# Fitting a minibinder to a Pseudomonas NADH:ubiquinone oxidoreductase

Our target was NADH:ubiquinone oxidoreductase from Pseudomonas, or possibly one domain of it. The site spanned helices, strands and loops, with a patch of aromatic and aliphatic side chains flanked by polar and charged ones.

Here is the target: MNGVVRFVSVISATMLCASVAHGGSQACTMEGEMTVMGQHIEAKDCVQASDKQPVAKFRSSCEAYANMPVALGGEAGRITYSQTCPENPQGTCLNVNGQGVDFYYYKRTAELLDSTRKGCALSGGTWKE

And here is the 79-residue starting binder: EEEFDFEEFFREMGEDDPIFAAIFMEAFYSYIEYIAKKNNLSEEEVEEVEKEFIKIFARLYYKSKYSDEYEEDEEEEEQ

Co-folded model of the target and the binder:
Amino acid sequence: MNGVVRFVSVISATMLCASVAHGGSQACTMEGEMTVMGQHIEAKDCVQASDKQPVAKFRSSCEAYANMPVALGGEAGRITYSQTCPENPQGTCLNVNGQGVDFYYYKRTAELLDSTRKGCALSGGTWKE
Amino acid sequence: EEEFDFEEFFREMGEDDPIFAAIFMEAFYSYIEYIAKKNNLSEEEVEEVEKEFIKIFARLYYKSKYSDEYEEDEEEEEQ
């Protein structure tokens, strides 16, 4: 076996290992606002899930969530896709409904965040600050 | 005191699309709690808000699920 062949194989394996271990997640960050019954809600949220789900299906769910304000007469939220959610959340709701779906929150007011913490528990998630 | 069974709604949705169901379940509980508190809603008013959110979620779910077929049946939706 020649050393030249081993070098090429090592480079390829290194790239594959980096993409498989803990880079096996997908995330969507949604930023927007809506008004519900006279209450203005501004939020920047990120949803993270494993990449075991097809990327198209995950993104379709994110698109639907970002379109919730449109149903209330507003504009769709802005979406950014990534492998992991941005750093420094205000809090995180882990494993919502036991489905391996995590929420990260960044721009919620203290009062909305308090309600979010309660909603996290009701949805079967685990709250982390 | 008959409440809509939104837990069963999310459970049935979750059998088909668990990630979609988890996302919208979290939003449902978080926003309902906030809105009910801020507006000091009665139990009856909370039920009305819950039903409206469920109607919105169902519409978003079916649009997401039938995006290709949606182009063929774009007219005459009952929405």

All the structures and changes in binding came from computation, with nothing measured at the bench.

The binder's second helix supplied most of the interface, supported by its third. A script made each design by swapping residues in the best design so far, which I'll call the parent. Swaps were carried forward only when a design replaced that parent.

## The second helix and the surface beneath it

We began with Y29R/S30D/E33M/K37H, which scored far below the starting binder. Binder D30 gained a salt bridge to target R108, but positions 33 and 37 gave up theirs to target K118 and D114, and R29 lost the tyrosine's contact with target S123. Losing those charge pairs may have outweighed the gain.

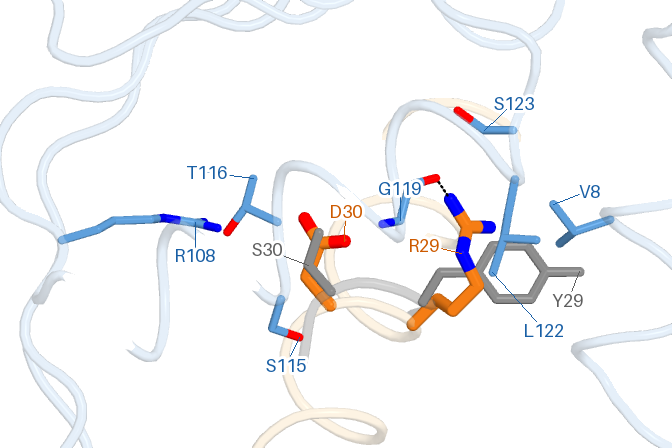
S30D and Y29R, with old side chains in gray and new ones in orange, near target R108, T116 and L122 in blue. Dashes in these pictures mark polar contacts in a single prediction; the description keeps to bonds found in a majority of the models.

P18V/E26M/E33Q/L60G was a poorer predicted binder than the parent. Methionine at binder position 26 spread across more of the target, including C93 and C120, but could not keep the hydrogen bond to target Y105. Binder Q33 lost the salt bridge to target K118, while G60 had no side chain to lay against target N67 and M68.

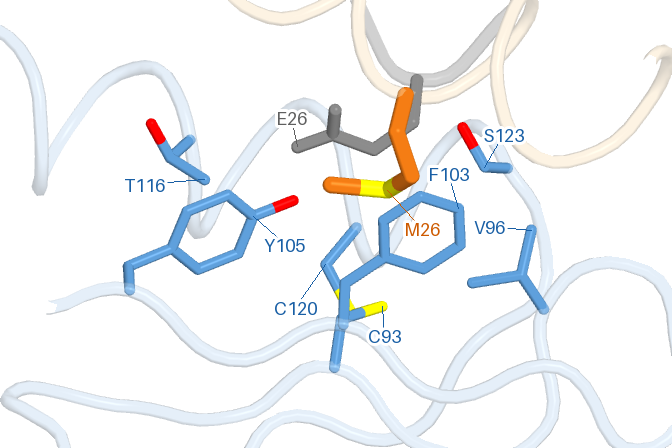
E26M among target C93, V96, F103, Y105 and C120.

With I23V/A27V, the modelled interaction got much weaker. Binder I23 had nestled among target V47, S61, Y65 and F103; valine, one carbon shorter, reached only the two aromatics. Binder V27 added contact with target M68, yet binder F24 came away from target A64 and Y65. This patch seemed sensitive to small changes in shape.

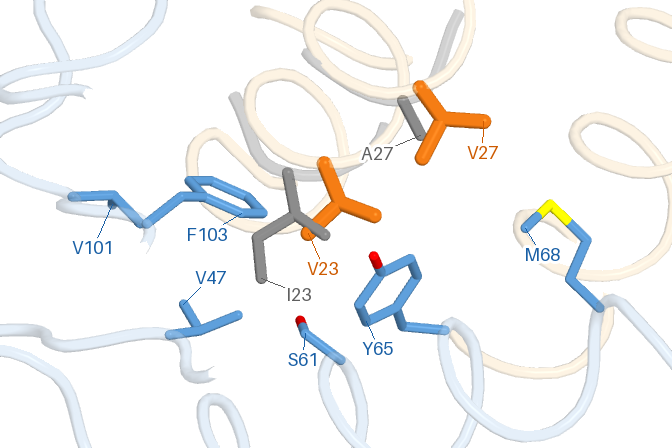
I23V and A27V beside target V47, Y65, M68 and F103.

A22G/I35L/K38Y/N39A was expected to be a much weaker binder. Glycine at binder position 22 gave up close packing against target V96, Q99 and V101. Farther along the helix, Y38 lost the salt bridge to target E111, and A39 lost hydrogen bonds to target M37 and Q39. Glycine may also have loosened the helix.

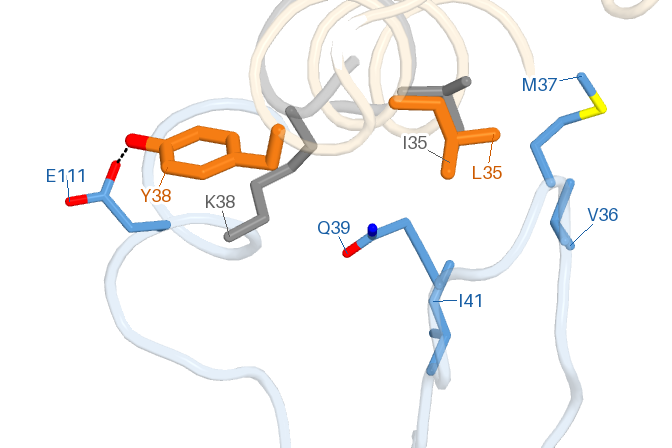
I35L and K38Y near target V36, M37, Q39 and E111.

E33D/F57I scored above the parent and took its place. The shorter aspartate at binder position 33 kept the salt bridge to target K118 and added a hydrogen bond to target S115. Binder I57, meanwhile, lost the phenylalanine's contact with target M68. The extra polar contact offered the likelier explanation, although neither swap was tried alone.

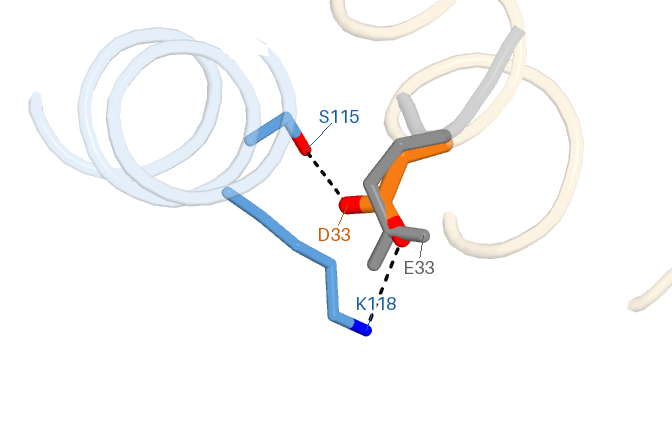
E33D with target S115 and K118.

On that new parent, I19M/A22M/A27Y/I35F made the modelled interaction far weaker. Binder M19 and F35 kept their predecessors' partners, M22 added target N97 and Q99, and Y27 leaned on target Y65. However, binder M25 left target N97 and binder Y31 left target M68. Perhaps the added bulk kept the helix from settling.

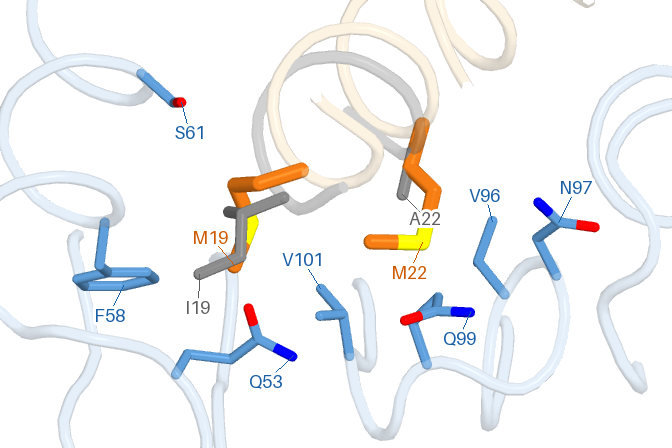
I19M and A22M near target Q53, F58, V96 and V101.

## The tyrosines and their neighbours

Y34R/F53M scored below the parent. Arginine at binder position 34 formed a salt bridge with target E111 but lost the ring's contact with target I41, while binder M53 only grazed the surface. The new charge pair may have been a poor substitute for aromatic packing.

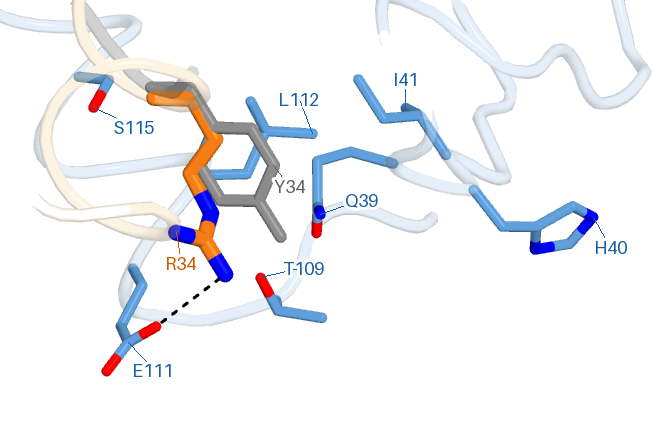
Y34R beside target I41, E111, L112 and S115.

I19A/S30T/Y31L/Y34F scored about level with the parent, which stayed. Binder F34 preserved the tyrosine's contacts, suggesting that its hydroxyl was dispensable. Binder L31 still met target M34 and M68 but lost I41, L112 and the hydrogen bond to R108. Possibly offsetting this, binder T30 rested against target S115 and T116, and binder A19 gained a backbone hydrogen bond with target Q53.

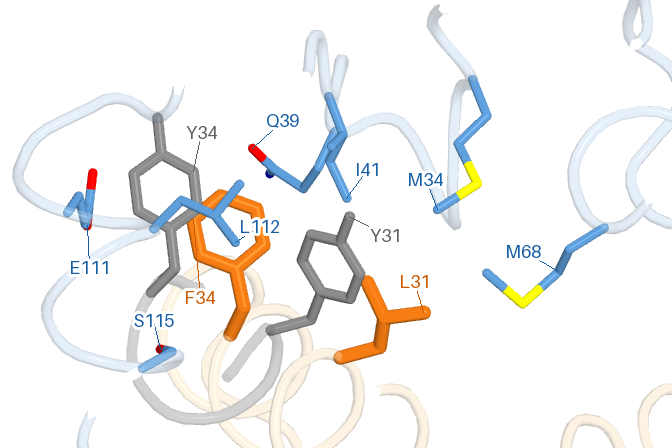
Y34F and Y31L among target M34, I41, M68 and L112.

After E26N/Y29M/K38H/E69D, the modelled interaction was essentially unchanged, and the swaps were dropped. Binder N26 kept the hydrogen bond to target Y105 and added one to S123, so a charge there seemed unnecessary. Binder H38 held target E111 through a hydrogen bond instead of a salt bridge. Binder M29 still covered target G119 and L122, and position 69 stayed out of the interface.

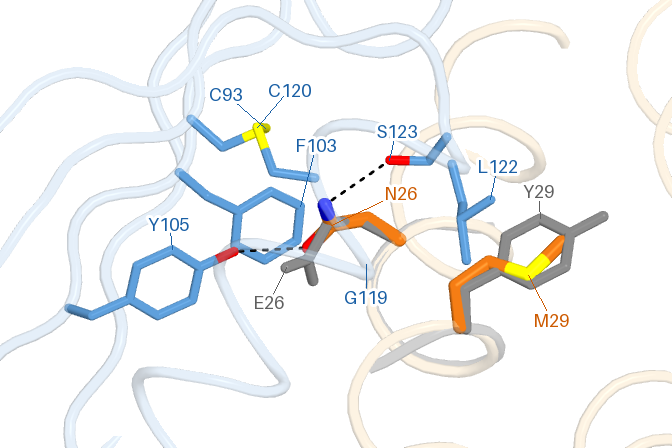
E26N and Y29M near target Y105, G119, L122 and S123.

## The start of the second helix and the third-helix flank

P18G/I19A/M25K/D68L was a better predicted binder and became the parent. In the binder's third helix, D68 had hardly reached the target, whereas leucine lay against target A56, K57 and S60. Binder K25 added a hydrogen bond to target N97, G18 drew back from target Q99, and A19 traded contact with target V101 for a backbone hydrogen bond with Q53. Both the added packing and the hydrogen bonds plausibly helped, but their shares could not be separated.

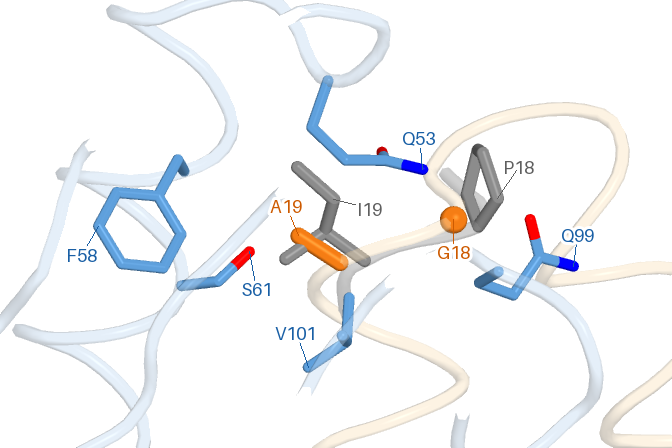
I19A and P18G beside target Q53, F58, Q99 and V101.

E52F/S64T scored much like this parent and was not kept. Binder F52 found a hydrophobic partner in target L72, where the glutamate had no lasting contact. Binder T64 touched target S60 but lost the serine's hydrogen bond to it. The effects may have cancelled, or both may have been small.

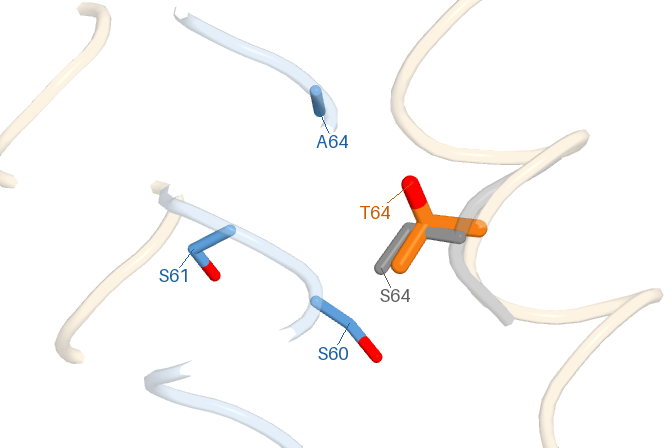
S64T near target S60, S61 and A64.

S30T/S64T was expected to bind about as well as the parent, which remained in place. Threonine's extra methyl group brought binder position 30 against target S115 and T116, while position 64 again exchanged its hydrogen bond to target S60 for simple packing. A little more contact brought no evident net benefit.

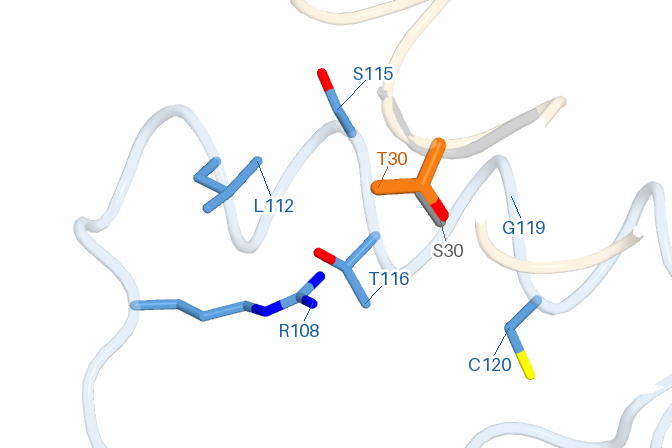
S30T among target R108, S115, T116 and G119.

## The aromatic patch and its rim

F20L/F24Y/K25M/Y34Q was a far poorer predicted binder. Binder L20 lost target A64, Y24 shifted from target A64 and Y65 to M68, and M25 gave up the hydrogen bond to target N97. Binder Q34 made new hydrogen bonds with target L112 and S115 but left I41. Those polar gains apparently could not repay the disturbed aromatic packing.

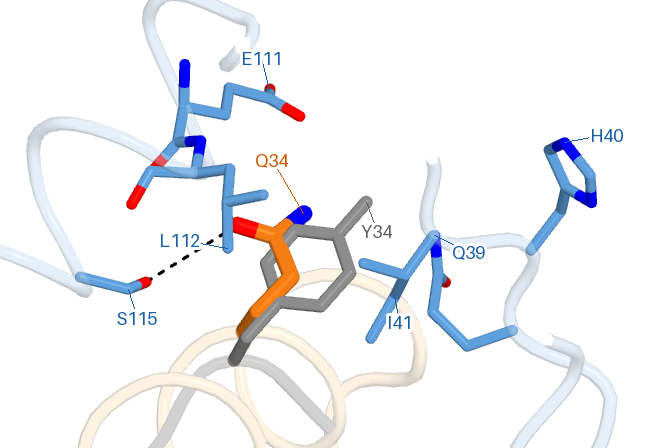
Y34Q beside target I41, E111, L112 and S115.

The modelled interaction with F10V/E26Y/Y29W/L68W got much weaker. Binder Y26 formed hydrogen bonds with target R108 and S123 but lost the one to Y105. Despite their size, both tryptophans reached fewer partners: binder W29 kept only target L122, and W68 only target A56. Binder position 10 remained marginal, so I suspect the large rings fitted badly.

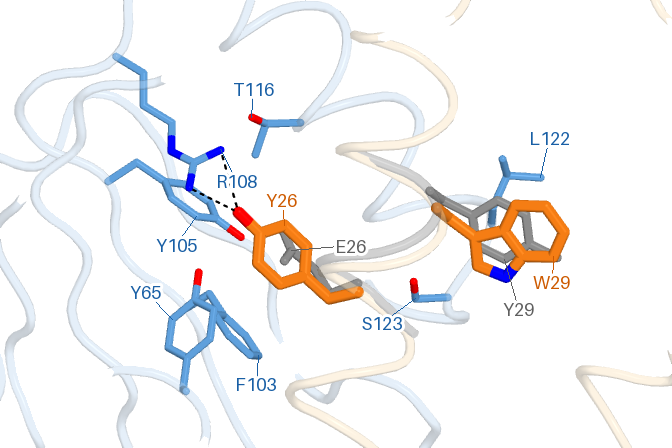
E26Y and Y29W near target F103, Y105, R108 and L122.

A27E/E71L scored on a par with the parent and was set aside. Binder E27 lay against target Y65 and F103 and paired with R108, but it also approached the negative charge of target D45. Attraction and repulsion may have balanced. Binder position 71 made no lasting contact before or after.

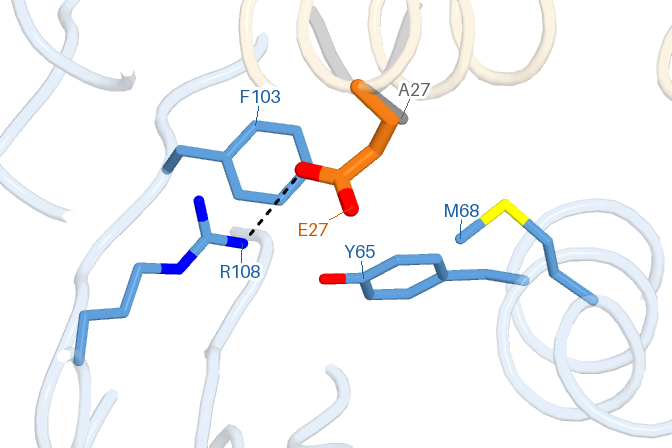
A27E among target Y65, M68, F103 and R108.

F10T/D16A/A19Y/F24I was expected to be a far weaker binder. Binder Y19 reached target A49 and V101 but lost the backbone hydrogen bond with Q53, and binder I24 lost the ring's hold on target A64 and Y65. These looked the likelier causes, since in the first helix A16 kept its backbone bond with target K57 and position 10 had little contact to lose.

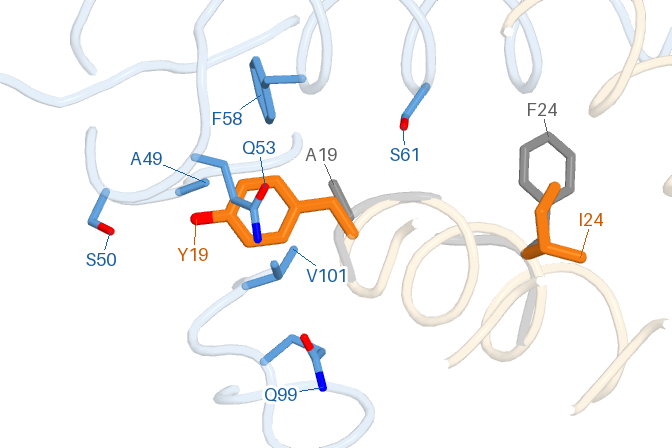
A19Y and F24I, shown with target A49, Q53, F58 and V101.

## Around the target's methionines and the edges of the site

A22G/Y31W/I56V/L60D gave a weaker modelled interaction. Binder W31 stayed against target M34 and M68 but lost I41, L112 and the hydrogen bonds to Y65 and R108. Binder G22 again shed packing, and V56 moved from target A71 to M68. Binder D60 scarcely touched that methionine, an unpromising partner for a carboxylate.

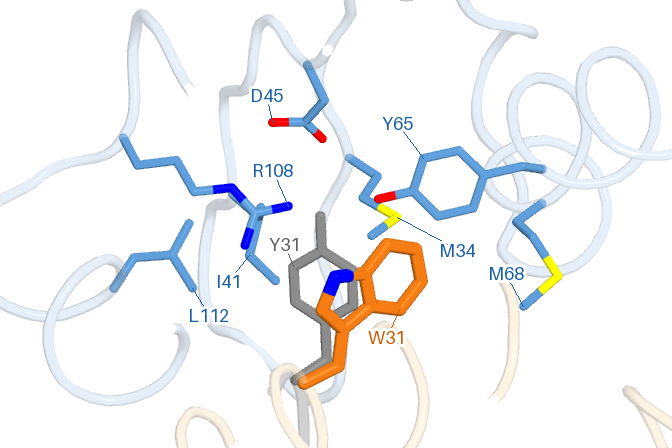
Y31W among target M34, I41, Y65, M68 and R108.

Y31L/I32V/Y34F/N39L was a comparable predicted binder and did not replace the parent. As before, binder L31 retained target M34 and M68, and F34 kept the tyrosine's partners. Binder L39 replaced hydrogen bonds to target M37 and Q39 with packing, while position 32 stayed clear of the target. Hydrophobic contact seemed sufficient in this combination.

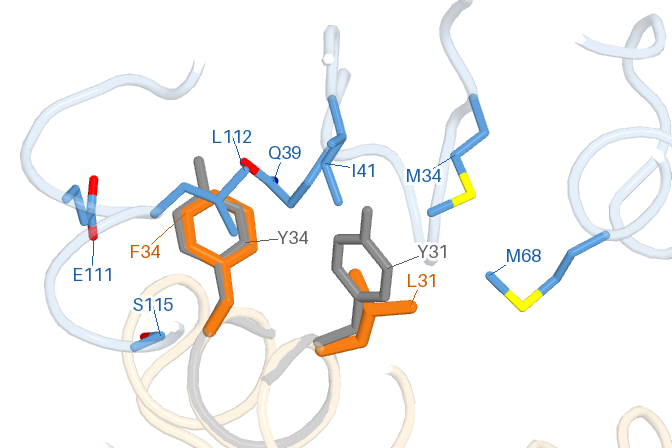
Y31L and Y34F near target M34, I41, M68 and E111.

G14L/A19M/S30L/S64N scored far below the parent. Binder L14 met target Q99, M19 spread onto target K57, S61 and V101, L30 touched target T116, and N64 kept the bond to target S60. Yet backbone hydrogen bonds from binder positions 16, 19 and 20 disappeared. The larger side chains may have nudged that stretch out of place.

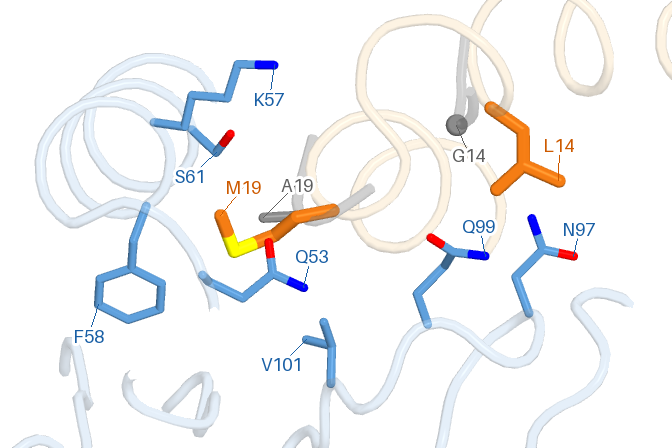
A19M and G14L beside target Q53, K57, F58, Q99 and V101.

## The interface as a whole

The best design carried P18G/I19A/M25K/E33D/F57I/D68L. It was expected to be a much stronger binder than the start, and its interface was modelled with confidence.

Here is its sequence: EEEFDFEEFFREMGEDDGAFAAIFKEAFYSYIDYIAKKNNLSEEEVEEVEKEFIKIIARLYYKSKYSLEYEEDEEEEEQ

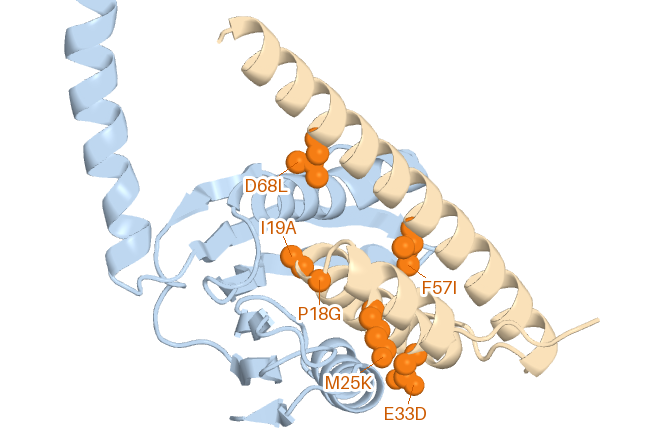
The whole final complex, with the target in pale blue, the binder in pale orange and side chains that differ from the start as orange spheres.

So what did this target want? Because swaps always came in groups, the preferences are inferences. At the centre, the predictions favored binder F20, I23 and F24 over target S61, A64 and Y65, with alanines at binder positions 19 and 22. Position 26 suited a polar side chain able to bond to target Y105. Position 29 accepted tyrosine or methionine, 30 serine or threonine, 31 tyrosine or leucine, and 34 tyrosine or phenylalanine.

Around that centre, they favored binder D33 facing target S115 and K118, K25 bonded to target N97, and a hydrogen-bond donor at 38 for target E111. On the third helix, they favored leucine at 60 against target M68, and leucine at 68 against target A56, K57 and S60.

The predictions went against designs that shortened binder I23, replaced F24, put glycine at 22, stripped the ring from 34 or removed the leucine at 60. They also disfavored designs with extra bulk at 19 and 22, leucine at 30 or tryptophans in the interface. Above all, they favored side chains that fitted closely while leaving their neighbours' packing and hydrogen bonds intact.